Changes to a minibinder against a Phyllobacteriaceae response regulator

Target sequence: MPVDKMAVPGSPVAARFHDHSQVNIQPSVVAVGNVPVNLVVVTRIAERAKLRAVSLSPSDAIRNLPSLTPIIVVIDGGVDNCECDTLLDVIQHCRRNSGQGHPRLLFLSTGRKTETQSLLHPVMDAVVAKPIVPERLEAVLADLAQQSR

Starting binder, 92 residues: GSKEIIYTIKEYLDQLEEAIDEGDEHAVEVIIELIPDLLKELKKQIKKNEEDRKNYKKLKKEFREIVEKNLGDKYKIEEKDGDLILIPIDGN

The site on the response regulator combined a hydrophobic helical face (Val37, Val40, Val41, Ile45) with the stretch from Pro131 to Pro134. Its charged residues included Arg44, Arg48, Glu135 and Glu138. The binder met it with helices 1 and 2.

All structures and binding effects here came from computation, not measurement. Each mutant was built from and compared with the incumbent, the best binder so far.

1. The first mutant, with arginine in place of Lys3, threonine in place of Ile5, phenylalanine in place of Glu11 and isoleucine in place of Val30, was predicted to bind better. Phe11 lay against target Pro131, where glutamate had made no lasting contact, and aromatic rings generally suit proline. Thr5 and Ile30 kept their predecessors' partners, and Arg3 had none. No change was isolated, and all four passed into the new incumbent.

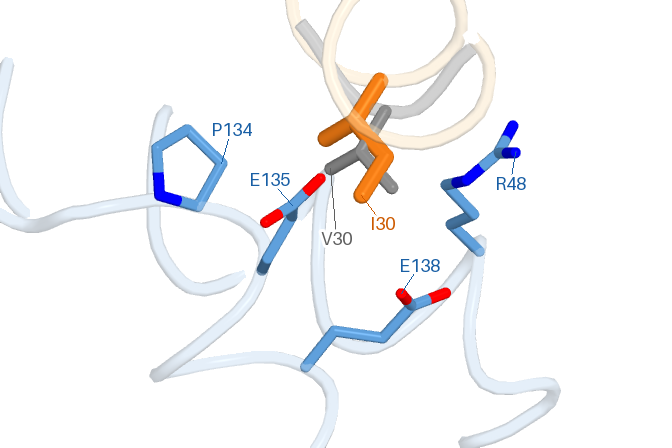
Isoleucine (orange) in place of Val30 (gray), with target Arg48, Pro134, Glu135 and Glu138 (blue). Dashes in these pictures mark polar contacts in a single prediction; the discussion ignores those that don't recur across predictions.

2. Given lysine in place of His26, glutamate in place of Gln45 and leucine in place of Ile77, the mutant was expected to roughly equal the incumbent in binding. His26 had hydrogen-bonded to target Glu138, whereas Lys26 only brushed Glu135 and Glu138, its charge perhaps compensating. Position 45 still grazed target Pro36, and position 77 remained outside the interface. The incumbent stood.

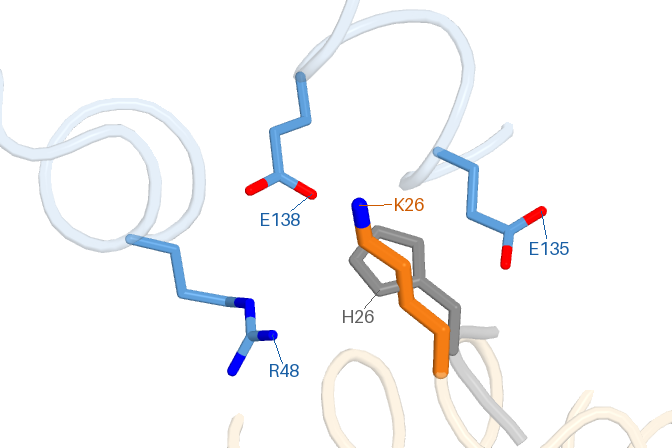
Lysine in place of His26, with target Arg48, Glu135 and Glu138.

3. With arginine in place of Glu4, asparagine in place of Tyr12 and glutamate in place of Ile30, predicted affinity fell. Tyr12 had rested on target Val41 and Pro134 and hydrogen-bonded to the Ile132 backbone; the shorter asparagine scarcely reached Pro134. Glu30 brought negative charge close to target Glu135 and Glu138. Either could have hurt, while Arg4 still met target Val35. Nothing was kept.

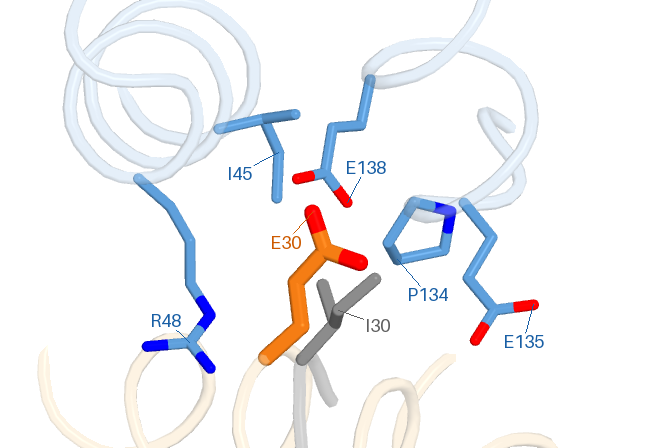
Glutamate in place of Ile30, with target Ile45, Arg48, Pro134, Glu135 and Glu138.

4. Valine in place of Glu4, histidine in place of Phe11, lysine in place of Glu33 and arginine in place of Leu38 were predicted to compromise binding severely. No reliable complex emerged, leaving only the old contacts as clues. Lys33 reversed a charge that had paired with target Arg48, and Arg38 put charge where leucine had covered target Val40 and Val41. The mutant was dropped.

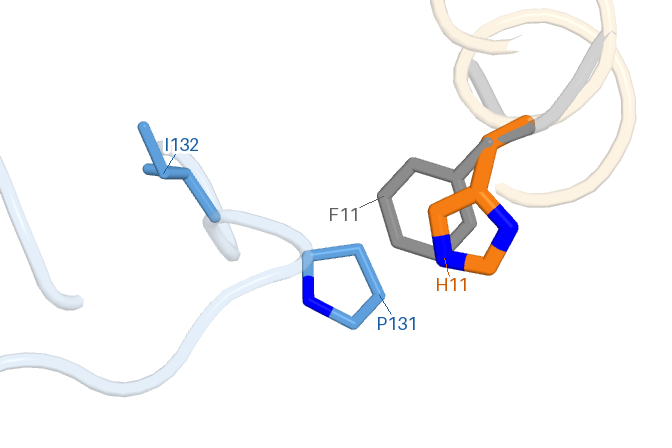
Histidine in place of Phe11, overlaid on the incumbent's pose, with target Pro131 and Ile132.

5. Given aspartate in place of Glu4, isoleucine in place of Thr5, leucine in place of Tyr12 and isoleucine in place of Ala27, binding was expected to fall far short of the incumbent's. Leu12 still touched target Pro134 but lost Val41 and, lacking a hydroxyl, the bond to Ile132. Position 27 stayed against target Glu135 but lost its backbone hydrogen bond there. These losses seemed the likelier causes, since positions 4 and 5 kept their partners. The incumbent remained.

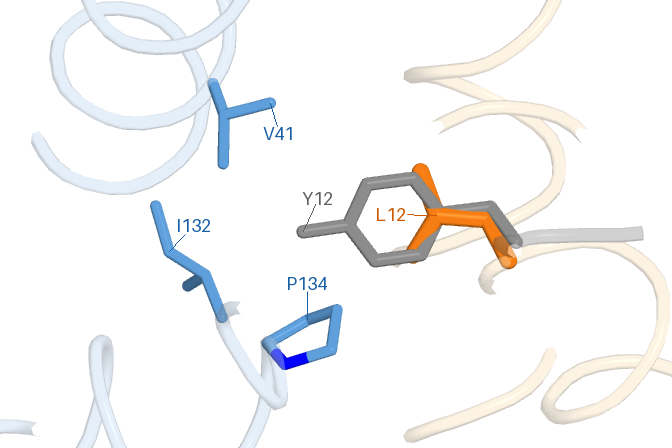
Leucine in place of Tyr12, with target Val41, Ile132 and Pro134.

6. With proline in place of Glu4, lysine in place of Ala27 and glutamate in place of Leu38, modelled affinity fell sharply. The binder could not be placed with confidence. Proline may have disturbed helix 1, lysine may have been too bulky beside target Glu135, and glutamate probably suited target Val40 and Val41 poorly. None was retained.

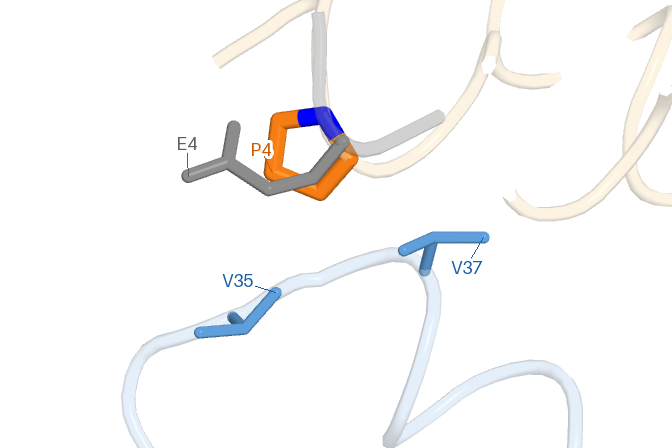
Proline in place of Glu4, overlaid on the incumbent's pose, with target Val35 and Val37.

7. Asparagine in place of Tyr12, leucine in place of Glu33, glutamate in place of Asp37 and tryptophan in place of Leu38 were predicted to weaken binding greatly. Asn12 lost target Val41 and the Ile132 backbone bond, and uncharged Leu33 gave up the salt bridge to target Arg48. Glu37 preserved the bridge to target Arg44, while Trp38 spread over target Val37, Val40 and Val41 and hydrogen-bonded to the Val37 backbone. Those additions apparently could not offset the losses, and the incumbent stayed.

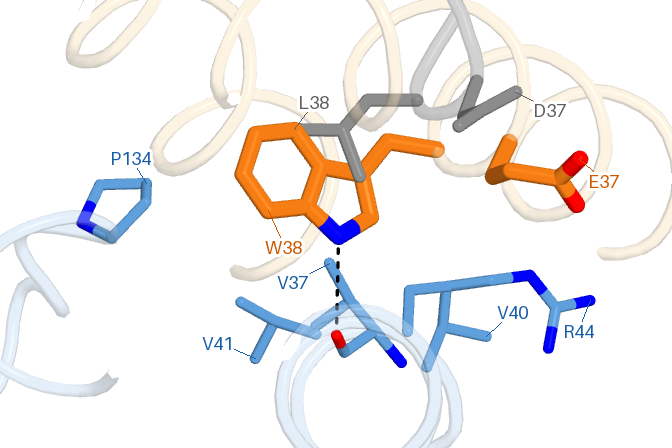
Tryptophan in place of Leu38 and glutamate in place of Asp37, with target Val37, Val40, Val41 and Arg44.

8. Given tryptophan in place of Thr8, asparagine in place of Asp24 and tyrosine in place of Glu41, the mutant was expected to bind far more weakly. Asn24 turned a like-charge approach to target Glu135 into a hydrogen bond, but Tyr41 lost target Val40. Trp8 reached target Pro131 as well as Val37, yet binder Glu4 and Thr5 lost their contacts, suggesting that its bulk displaced helix 1. The set was discarded.

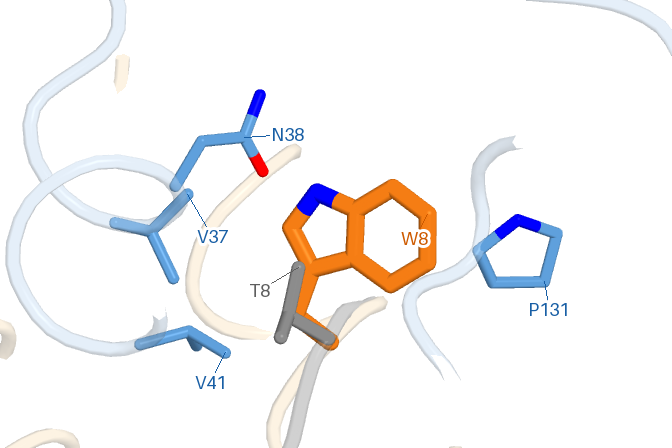
Tryptophan in place of Thr8, with target Val37, Asn38, Val41 and Pro131.

9. With tyrosine in place of Glu4, phenylalanine in place of Thr5 and lysine in place of Ile30, computed affinity dropped steeply. Lys30 formed a salt bridge with target Glu138 but abandoned the packing against Arg48, Pro134 and Glu135. Binder His26 and Glu29 also lost their bonds to target Glu138 and Arg48, respectively. This probably outweighed the aromatics' wider reach across target Val35 to Val37. The incumbent held.

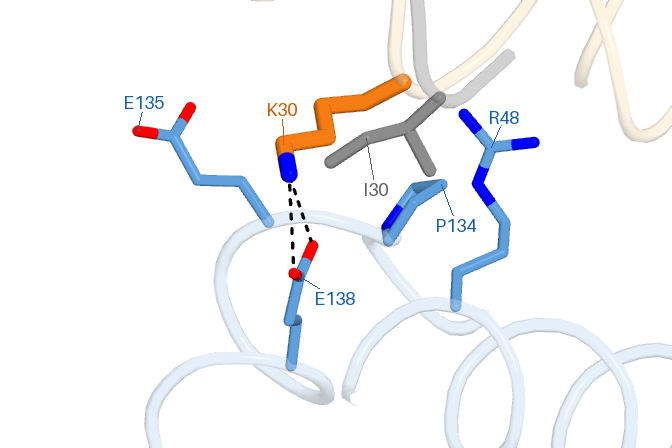
Lysine in place of Ile30, with target Arg48, Pro134, Glu135 and Glu138.

10. Lysine in place of His26, asparagine in place of Pro36, and phenylalanine in place of both Leu59 and Tyr75 were predicted to improve binding. Their own contacts did not explain it: Lys26 lost the bond to target Glu138 and only skimmed Arg48, and the others lay outside the interface. Elsewhere, binder Glu33 gained a salt bridge to target Arg44, and binder Leu34 reached target Pro134. Removing proline may have let helix 2 settle better, though this was not tested alone. This mutant became the incumbent.

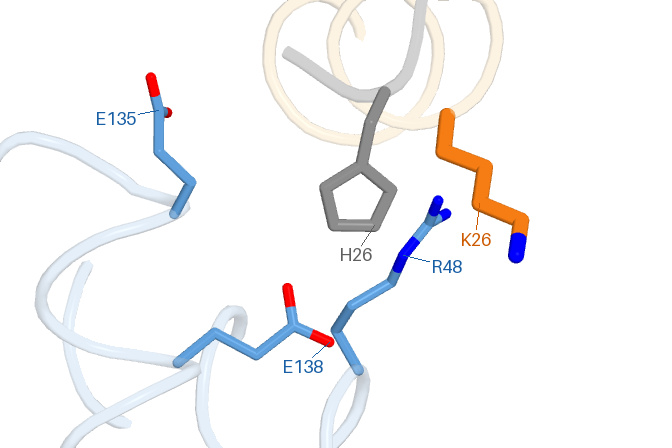
Lysine in place of His26, beside target Arg48, Glu135 and Glu138.

11. Given tryptophan in place of Glu4, leucine in place of Phe11, threonine in place of Ile30 and isoleucine in place of Leu34, binding was expected to fall short of the incumbent's. Thr30 hydrogen-bonded to target Arg48 but no longer leaned on Arg44. The other three kept the same partners, so reduced hydrophobic surface at positions 11 and 30 was only a tentative explanation. Nothing was carried forward.

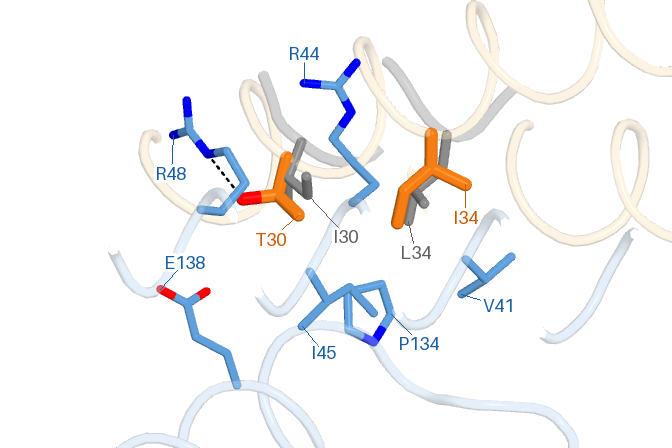
Isoleucine in place of Leu34 and threonine in place of Ile30, with target Val41, Arg44, Ile45, Arg48 and Pro134.

12. With serine in place of Gly1, valine in place of Ile20 and glutamate in place of Gln45, predicted affinity held about steady. Positions 1 and 20 made no lasting target contact before or after, and position 45 stayed at the fringe of target Pro36. The incumbent was unchanged.

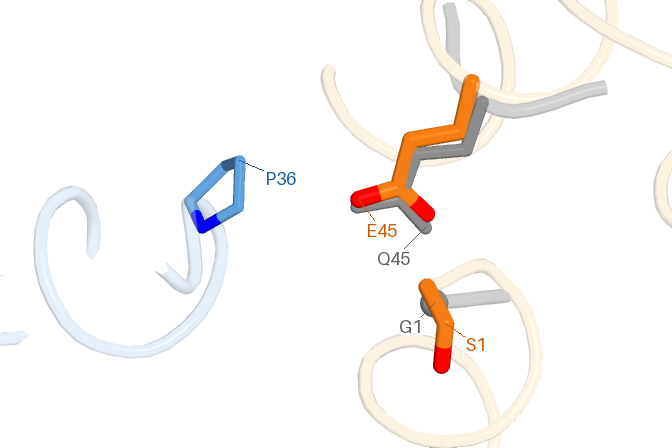
Glutamate in place of Gln45 and serine in place of Gly1, with target Pro36.

13. Serine in place of Glu4, histidine in place of Phe11, alanine in place of Leu34 and phenylalanine in place of Leu38 were predicted to impair binding badly. The modelled complex was too uncertain to read. Leu34 had nestled among target Val41, Arg44, Ile45 and Pro134, so alanine probably left a cavity, though the other changes could also have contributed. All were dropped.

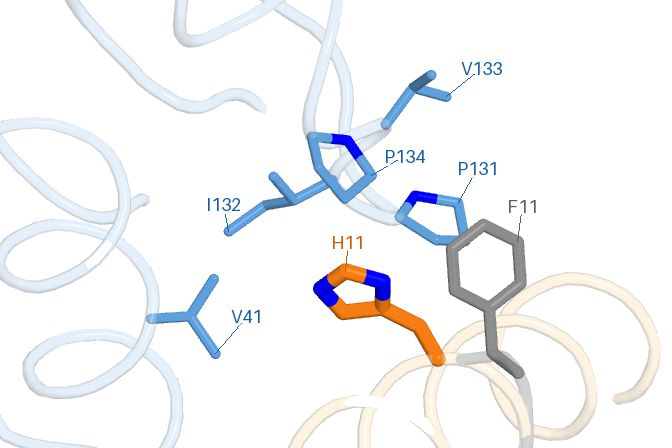
Histidine in place of Phe11, with target Val41 and Pro131 to Pro134.

14. Given glutamine in place of Glu4, asparagine in place of Asp24 and phenylalanine in place of Leu42, the mutant was expected to surpass the incumbent in binding. Asn24 hydrogen-bonded to target Glu135, where aspartate had no stable contact. Gln4 left target Val37 and lightly touched Val35 and Asn38, and position 42 stayed off the target. A neutral donor beside an acid plausibly helped, but Asn24 was never isolated and had not rescued mutant 8. All three changes were kept.

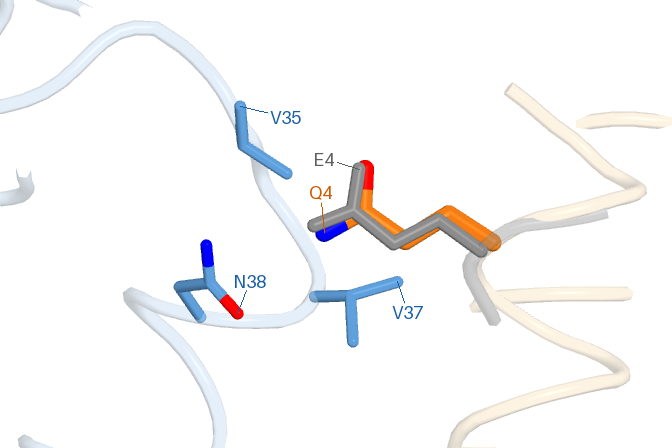
Glutamine in place of Glu4, with target Val35, Val37 and Asn38.

15. With arginine in place of Tyr12, alanine in place of Gln15 and tyrosine in place of Leu34, modelled affinity plunged. No dependable binding geometry was found. Gln15 had been peripheral, but Tyr12 and Leu34 had both covered target Val41 and Pro134, a patch that probably tolerated charge or extra bulk poorly. The incumbent was retained.

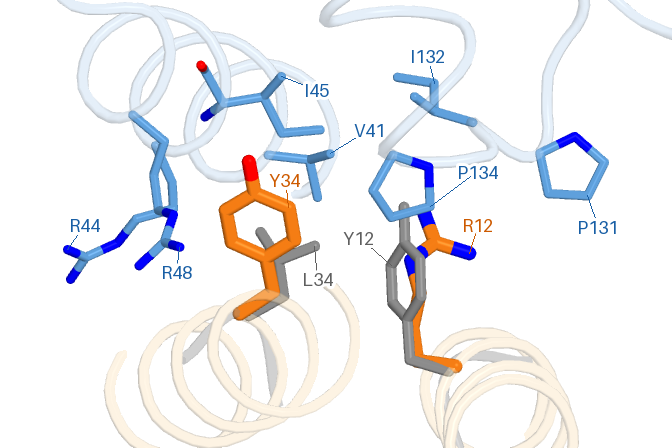
Tyrosine in place of Leu34 and arginine in place of Tyr12, overlaid on the incumbent's pose, with target Val41, Arg44, Ile45, Ile132 and Pro134.

Mutant 14 was the best design, with a confidently modelled interface and far better predicted binding than the start.

Final sequence: GSRQTIYTIKFYLDQLEEAIDEGNEKAVEIIIELINDLLKEFKKQIKKNEEDRKNYKKFKKEFREIVEKNLGDKFKIEEKDGDLILIPIDGN

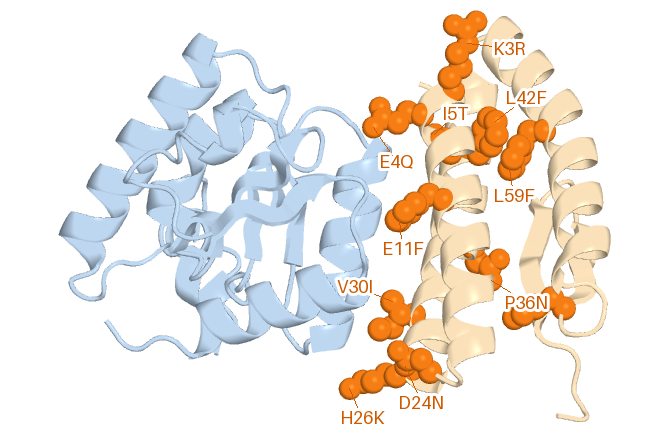
The final complex, with the target pale blue, the binder pale orange and side chains that differ from the start as orange spheres.

The predictions favored a binder with a hydrophobic centre: tyrosine at 12 to cover target Val41 and Pro134 and bond to the Ile132 backbone, phenylalanine at 11 against target Pro131, and aliphatic Ile30, Leu34 and Leu38 along helix 2. Around it, they favored compact side chains at 5 and 8 against target Val37, acids at 29, 33 and 37 facing target Arg44 and Arg48, and possibly a neutral donor at 24 and no proline at 36. They disfavored mutants that replaced Tyr12 or Glu33, put charge at 30 or 38, resized Leu34, or put large rings at 5 or 8. Because changes always came in groups, each preference remained an inference.